# Reading an antibody interface on a NUDIX protein

The starting design is an antibody Fv whose heavy chain sits against a helix of the target while its light chain covers neighbouring loops and a second helix. The target is a NUDIX domain-containing protein from Neptunomonas concharum. All structures, and all judgements of whether binding rises, falls or holds, come from computation rather than measurement.

Target: MLYKKRRFFVKKRLNSTKSFVVGFLFNPSLTHVVLIEKNKPLWQKGRLNGLGGLVNDGESISNAISREVFEESGVMLPPQLWSQFHKTTNKDDKIVHYFFAVSSLANKAKSNEKEKVSLVSINQLPSNCLHDIKKLIMLAMGRMDCTSI

Starting design: VH: EVQLQESGPSLVKPSQTLSLTCSVTGDSITSGIWSWIRKFPGNKLEYMGYILSSGSTYYHPSLKSRISITRDTSKNQHYLQLSSVTTEDTATYYCANIFQDYWGEGTLVTVSA VL: DIVLTQSPATLSVTPGDSVSLSCRASQSVEFNLHWYQQKSHESPRLLIKYAKYRASGIPSRFSGSGSGTDFTLSINSVETEDFGMYFCQQEVDKPFTFGGGTKLEIK

This is the structural model for those sequences.
């Protein structure tokens, strides 16, 4: 295949593709979600996002979301509880993997680092949420019906 | 492959500070969460604390006045200091990552006059 | 603090026997309960994470079950390399705590 040969001949970038994870941890009644007030990067400062961060070299995205959620909120959840529901890729080789999980441990989430972590009512999202957060929350909740067995 | 190795003195006198080093190979200490755990005579395990990738720490409440966990990212090492030791601090000391799927070999520290 | 009580303290068996080890929590830890093996002169080894998921490289004769306060580690057809100490651990609330251990020994 021509595109496979083009891939093979493309000089590798010195920097690896950076992958990020973002997770939305919901309470069992699906009335609240855990959000974090970001201090960095600068464009997110003071804005609410899902829990997450950079995927380490050699780390699976499922392990990354579990680790980042623990680092930020003190909540330890199995990687298997996290369901990927969305992915964005930009032309700068940055990939963001979006996950949701449902657990009563959402009620134990609290700040474990400097960034403030809180359990937020989905019907009363603060005005400082990142622009796409409401859309992502609604997308996650729509996908929960598809994963029920 | 991630490997962890504890090092430090095997004998410490009461009232001194116990100082241990965990050397990590195969991963950067800034990309993980690193813990200290000790095992007393009689097979009792105690989770002493951890250091987050950000450098923030957690300490067991009973140790909080005497414990310090620090790191040197240029050496890829993290450290345990436990001050004012007594014979009750005699234990095998382990470093591990937060998910405990990588453990050091452990180092026995005896506190004795 | 969440107290984990392991029973029995000692379990004497013949290779080939199947056994169950108990861990009981003083309050719910949901599924956030891990099992470790420690053989003589070795470091602890993670066997089961989150009550039921085998860690990488753990033989299928090891399995975990339970949730909330009552947990079981099962070993089907004990092998000679399985003798040693077994510990449970919770990571729901700080301080994180371990059980007192069960010694699995040859009869």
């Amino acid at each position: 295949m021509l595109y496979k040969k083009r891939r093979f001949f493309v000089k590798k970038r010195l920097n690896s593709t950076k992958s990020f994870v973002v997770g939305f941890l919901f309470n069992p009644s699906l009335t609240h979600v855990v959000l974090i007030e970001k201090n960095k990067p600068l464009w997110q400062k003071g804005r609410l996002n899902g829990l997450g961060g950079l995927v380490n070299d050699g780390e699976s995205i499922s392990n990354a979301i579990s680790r980042e959620v623990f680092e930020e909120s003190g909540v330890m959840l199995p990687p298997q509880l996290w369901s990927q529901f969305h992915k964005t890729t930009n032309k700068d080789d940055k990939i963001v993997h979006y996950f949701f999980a449902v657990s009563s441990l959402a009620n134990k989430a609290k700040s474990n680092e400097k960034e403030k972590v809180s359990l937020v009512s989905i019907n009363q999202l603060p005005s400082n949420c990142l622009h796409d957060i409401k859309k992502l929350i609604m997308l996650a909740m729509g996908r929960m019906d598809c994963t029920s067995i | 492959e991630v490997q962890l190795q504890e090092s430090g003195p095997s004998l410490v006198k009461p009232s001194q500070t116990l100082s241990l080093t965990c050397s990590v190979t195969g991963d950067s200490i800034t990309s993980g969460i690193w813990s200290w755990i000790r095992k007393f005579p009689g097979n009792k395990l105690e989770y002493m604390g951890y250091i987050l990738s950000s450098g923030s720490t957690y300490y067991h409440p009973s140790l909080k006045s005497r414990i310090s966990i620090t790191r040197d990212t240029s050496k890829n090492q993290h450290y345990l200091q436990l001050s004012s030791v007594t014979t009750e601090d005699t234990a095998t000391y382990y470093c591990a990552n937060i998910f405990q799927d990588y453990w050091g070999e452990g180092t026995l520290v005896t506190v004795s006059a | 603090d969440i107290v984990l009580t392991q029973s029995p303290a000692t379990l004497s068996v013949t290779p080939g026997d199947s056994v169950s080890l108990s861990c009981r929590a003083s309050q719910s830890v949901e599924f956030n309960l891990h099992w470790y093996q420690q053989k003589s002169h070795e470091s602890p080894r993670l066997l089961i994470k989150y009550a039921k998921y085998r860690a990488s490289g753990i033989p299928s004769r090891f399995s975990g079950s339970g949730s909330g306060t009552d947990f079981t580690l099962s070993i089907n057809s004990v092998e000679t390399e399985d003798f040693g100490m077994y510990f449970c651990q919770q990571e729901v609330d700080k301080p994180f705590t371990f059980g007192g251990g069960t010694k699995l020994e040859i009869k």

Heavy and light chain residues carry H: and L:, numbered sequentially along each chain; unprefixed residues are the target's. Each candidate is built from and compared with the running best, initially the starting design.

## Around F70 and E71

Q: H:L52 touches E71 and E113, H:F99 touches R67 and M76, and L:Y53 touches Q80. Which way do H:L52W, H:F99M and L:Y53S shift affinity?

A: Sharply downward, by prediction. No reliable pose emerges. Tryptophan may crowd CDR-H2, but any of the three could be responsible.

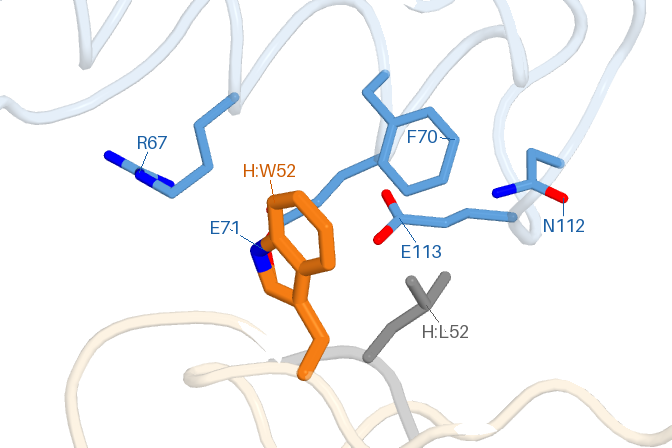
H:L52W near F70, E71 and E113, with the old side chain gray, the new one orange and target residues blue. Each close-up shows one of several predicted models, with close polar atoms joined by dashes; the text counts only contacts that most of the models share.

Q: H:S31 makes a backbone hydrogen bond to N56, L:Y53 meets Q80, and L:F96 rests on F70. Could you say whether H:S31Y, L:Y53D and L:F96W are favourable?

A: No, the prediction is strongly unfavourable. H:Y31 touches N56 without the bond, L:D53 only grazes Q80, and L:W96 stays on F70. L:E91 loses M76 and L:K94 loses N112, suggesting that the larger rings disturb the fit.

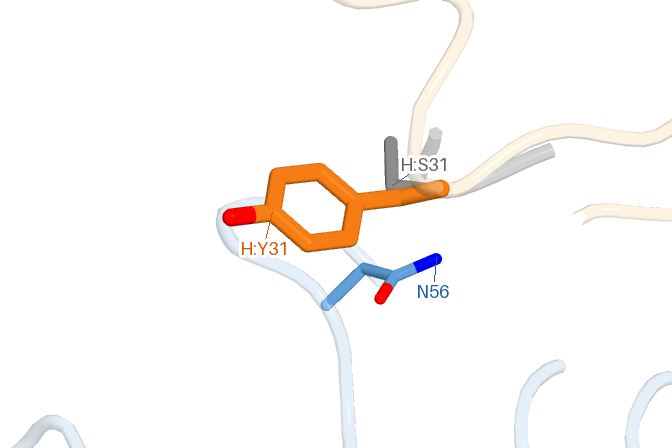
H:S31Y beside N56.

Q: H:S31 bonds to N56, while H:Y50 lies against F70 and hydrogen-bonds to N112. Do H:S31I and H:Y50A reduce binding?

A: Yes, predicted binding falls greatly. The complex cannot be placed with confidence. Alanine plausibly leaves a gap beside F70, though H:I31 may contribute.

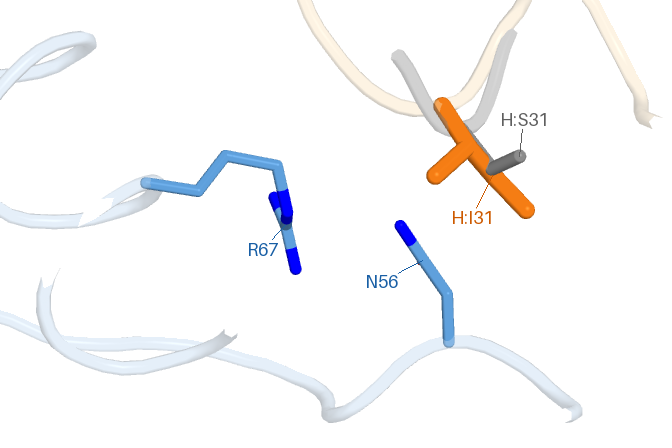
H:S31I near N56 and R67, laid onto the earlier design's pose.

Q: H:Y50 meets F70 and N112, and L:V92 touches L105 and K108. Is the binder worse after H:Y50N and L:V92L?

A: Yes, it is predicted to bind far worse. H:N50 makes no lasting contact, and L:L92 keeps only L105. Asparagine probably cannot replace a ring against F70.

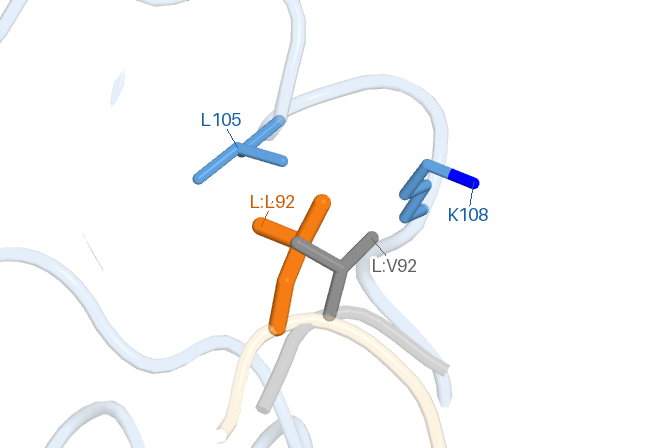
L:V92L beside L105 and K108.

Q: H:L52 lies against E71 and E113, and L:K94 hydrogen-bonds to N112. Which way do H:L52D and L:K94R move affinity?

A: Downward; affinity likely drops. L:R94 keeps the bond and H:S53 gains a backbone bond to E71, but H:D52 sits near both glutamates and L:R94 near K110. Like charges probably repel at one or both sites.

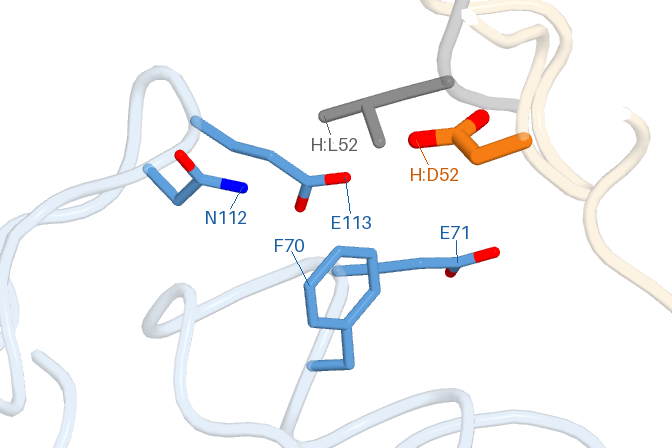
H:L52D near E71 and E113.

Q: H:Y50 contacts F70 and N112, H:S53 hydrogen-bonds to E71, and L:N32 bonds to the M76 backbone. Are H:Y50R, H:S53R and L:N32Q favourable?

A: No, they are predicted to be very unfavourable. No dependable pose remains. Even near glutamates, long arginines may not fit where a ring and a small hydroxyl sit.

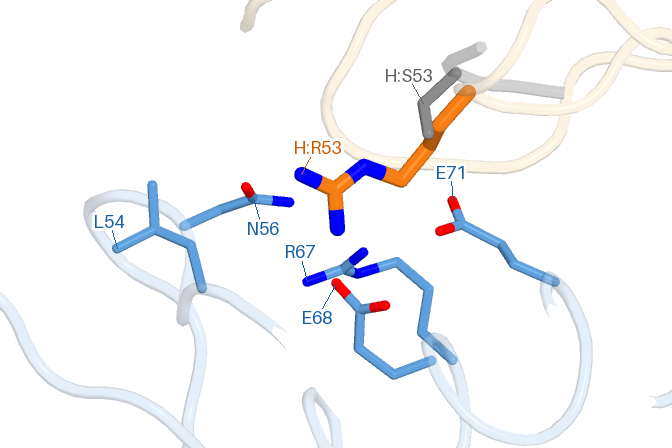
H:S53R near R67, E68 and E71, laid onto the earlier design's pose.

## CDR-H2 and the light-chain rim

Q: H:S54 hydrogen-bonds to E113, while L:E30 bonds to S104 and touches L105. Do H:S54G and L:E30D reduce binding?

A: No, predicted binding holds, and the running best stays. H:G54 loses contact, while the shorter L:D30 bonds to S103 and keeps L105. The serine's bond seems dispensable.

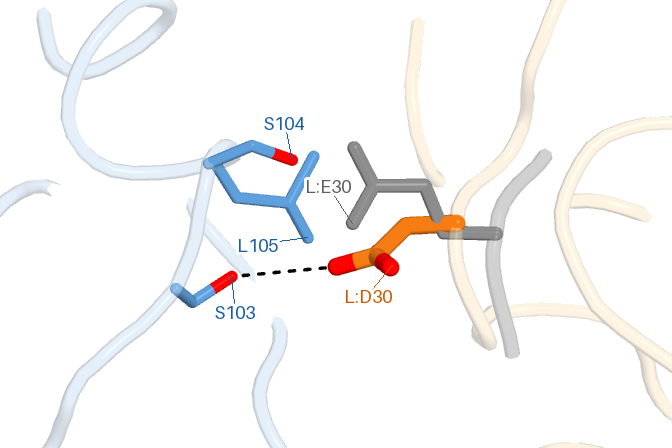
L:E30D beside S103, S104 and L105.

Q: H:S53 bonds to E71, and H:I98 in CDR-H3 touches F70. Is the binder worse after H:S53T and H:I98F?

A: No, it is predicted to bind better and becomes the running best. H:T53 bonds to E71 through side chain and backbone and touches R67. H:F98 spans R67, F70 and M76, while H:F99 trades M76 for N63. Threonine's extra methyl and the broader ring may both improve packing.

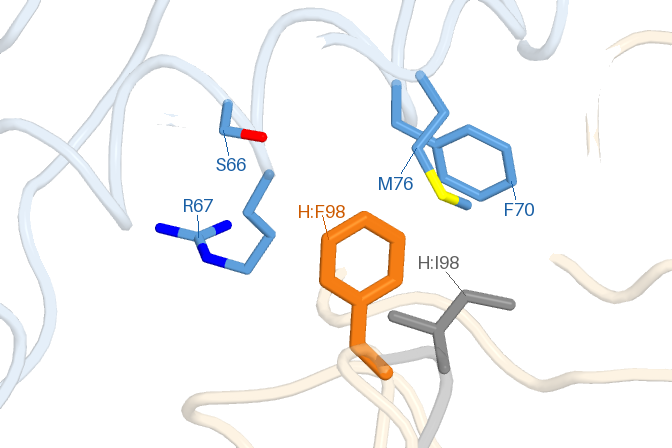
H:I98F near R67, F70 and M76.

Q: H:S54 bonds to E113, L:E91 touches M76, and L:V92 now touches just K108. Predict how H:S54R, L:E91S and L:V92I shift affinity.

A: Upward; affinity likely rises, and all three carry forward. H:R54 forms salt bridges with E68, E71 and E113, L:S91 keeps M76, and L:I92 reaches L105 and K108. Although H:I33 loses a contact with R67 and H:F99 loses N63, a positive charge among glutamates is a plausible source of the gain.

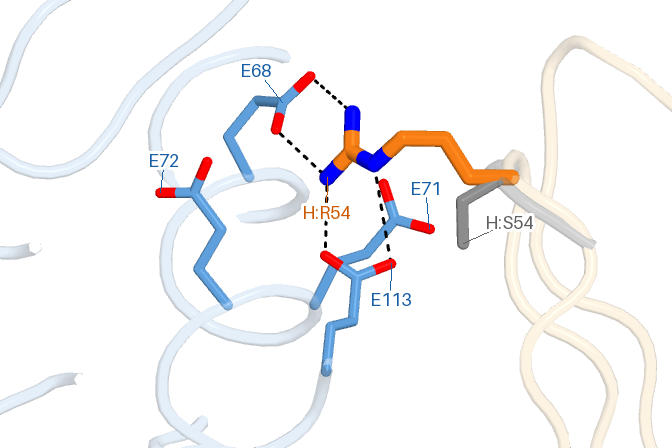
H:S54R among E68, E71, E72 and E113.

Q: H:I33 rests on F70 and E71, and L:Y50 covers M76, L77 and P78. Would you call H:I33R and L:Y50R favourable?

A: No, modelled binding is far weaker. The pose becomes uncertain. Both substitutions put charge against largely nonpolar surface, where burying it is probably costly.

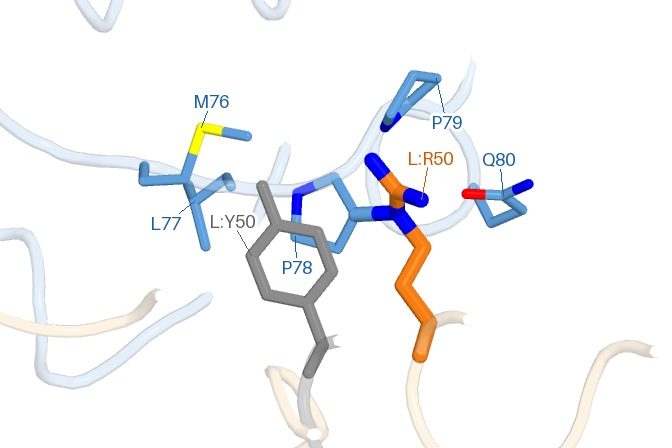
L:Y50R beside M76, L77 and P78.

Q: H:R54 pairs with E68, E71 and E113, and L:D93 with K108. Do H:R54L and L:D93F reduce binding?

A: Yes, the predicted loss is large. H:L54 only brushes E113, L:F93 merely touches K108, and H:T53 stops nestling against E71. Removing salt bridges from both chains at once is the likely cause.

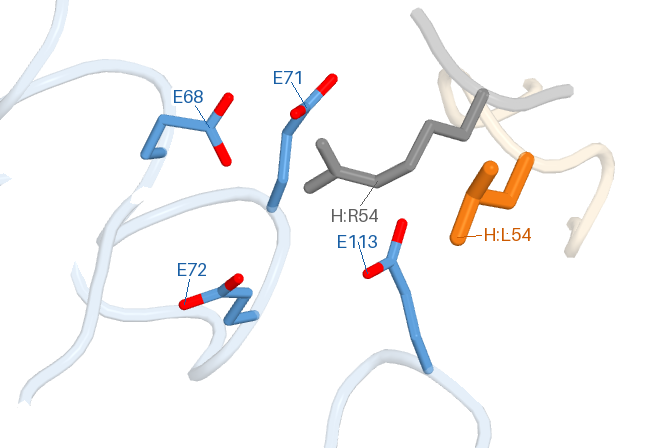
H:R54L near E68, E71, E72 and E113.

## CDR-H3 and the M76 loop

Q: H:F98 lies on F70 and M76, and L:F31 on L77, P78 and L105. Is the binder worse after H:F98D and L:F31K?

A: No, it is predicted to bind about the same, and neither substitution is kept. Both new residues lose contact, but the pose shifts, bringing H:F99 onto F70 and L:F96 onto M76. These neighbouring rings may compensate.

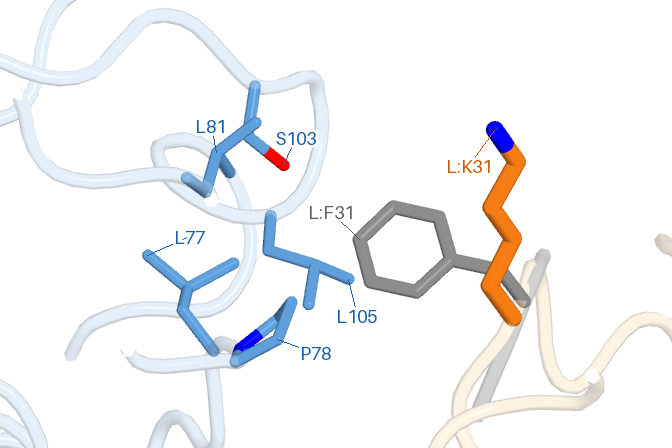
L:F31K near L77, P78 and L105.

Q: Neither H:I29 nor H:D101 steadily contacts the target. Which way do H:I29V and H:D101G shift affinity?

A: Upward in the prediction, making this candidate the running best. The new residues make no steady contact either, though H:F99 gains F70. The loops may settle differently, but the contacts do not settle the cause.

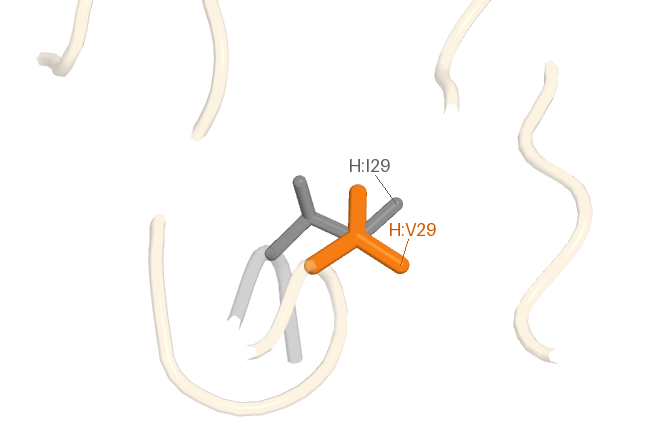
H:I29V, with no target residue close enough to be drawn.

Q: H:S56 grazes E113, H:F99 touches R67, F70 and M76, and L:Y50 covers M76, L77 and P78. Are H:S56V, H:F99L and L:Y50V favourable?

A: They are predicted to be neutral and are not kept. H:L99 loses F70, L:V50 loses L77, and other contacts lapse, including the L:D93 salt bridge. In exchange, H:V56 meets E113, L:K49 reaches M76, and H:Y50 bonds to N112. Gains and losses apparently balance.

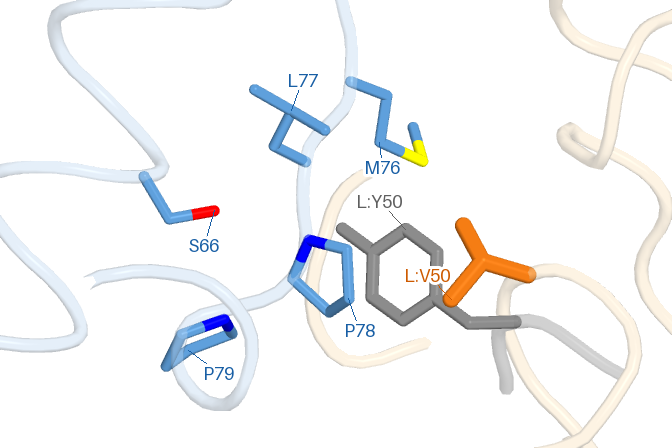
L:Y50V beside M76, L77 and P78.

## The glutamate cluster

Q: H:R54 now pairs with E68, E72 and E113, close to the like-charged R67, while H:Q100 has no steady contact. Do H:R54E and H:Q100E reduce binding?

A: Yes, binding is predicted to weaken. H:E100 stays out of contact, and H:E54 lies against E113, probably turning attraction into repulsion.

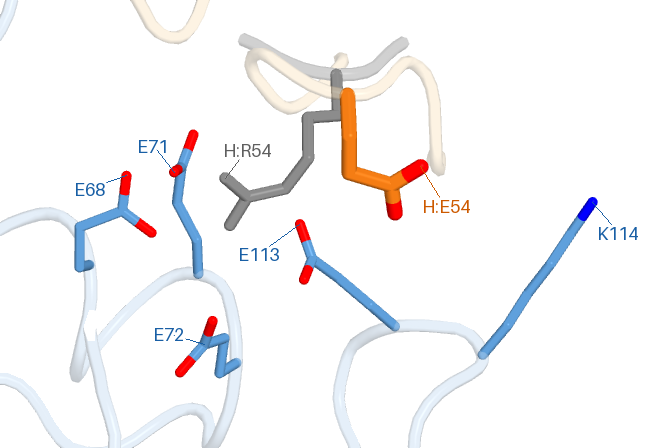
H:R54E near E68, E72 and E113.

Q: H:R54 bridges those same glutamates, and H:F99 touches R67, F70 and M76. Is the binder worse after H:R54Y and H:F99Y?

A: Yes, it is predicted to bind worse. H:Y54 hydrogen-bonds to E68 and touches E71 and E113, while H:Y99 bonds to the S66 backbone but loses F70. Neutral hydrogen bonds seem not to repay the lost charge pairing and ring contact.

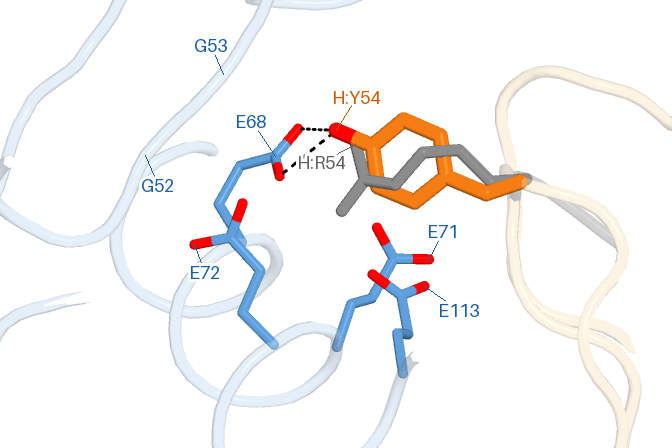
H:R54Y near E68, E71, E72 and E113.

## The whole interface

The best design overall carries H:I29V, H:S53T, H:S54R, H:I98F, H:D101G, L:E91S and L:V92I. It is predicted to bind far better than the starting design, with a confidently modelled interface.

Final design: VH: EVQLQESGPSLVKPSQTLSLTCSVTGDSVTSGIWSWIRKFPGNKLEYMGYILTRGSTYYHPSLKSRISITRDTSKNQHYLQLSSVTTEDTATYYCANFFQGYWGEGTLVTVSA VL: DIVLTQSPATLSVTPGDSVSLSCRASQSVEFNLHWYQQKSHESPRLLIKYAKYRASGIPSRFSGSGSGTDFTLSINSVETEDFGMYFCQQSIDKPFTFGGGTKLEIK

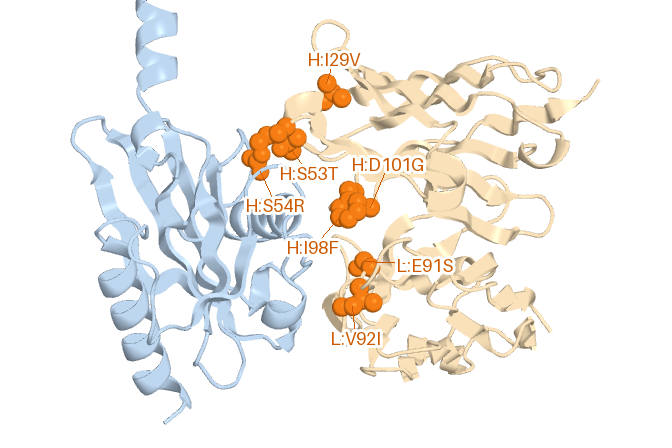
The final complex, target pale blue and binder pale orange, with side chains that differ from the start as orange spheres.

Since every candidate combines substitutions, single-position preferences remain inferences. The predictions favour nonpolar and aromatic cover for F70 and the M76 to P78 stretch, supplied by H:I33, H:Y50, H:F98, H:F99, L:Y50 and L:F96. Every candidate replacing H:Y50 fares far worse, whereas H:F98, H:F99, L:F31 and L:Y50 can each be replaced in some combination without predicted loss.

At the acidic patch of E68, E71, E72 and E113, the predictions favour arginine at H:54, beside a small hydroxyl residue at H:53 and leucine at H:52. At the rim, they favour keeping serine at H:31 by N56, a branched nonpolar residue at L:92 by L105, and aspartate at L:93 opposite K108, although that salt bridge can lapse. They argue against acids facing the glutamates, arginine at H:33, H:50 or L:50, and tryptophan at H:52 or L:96.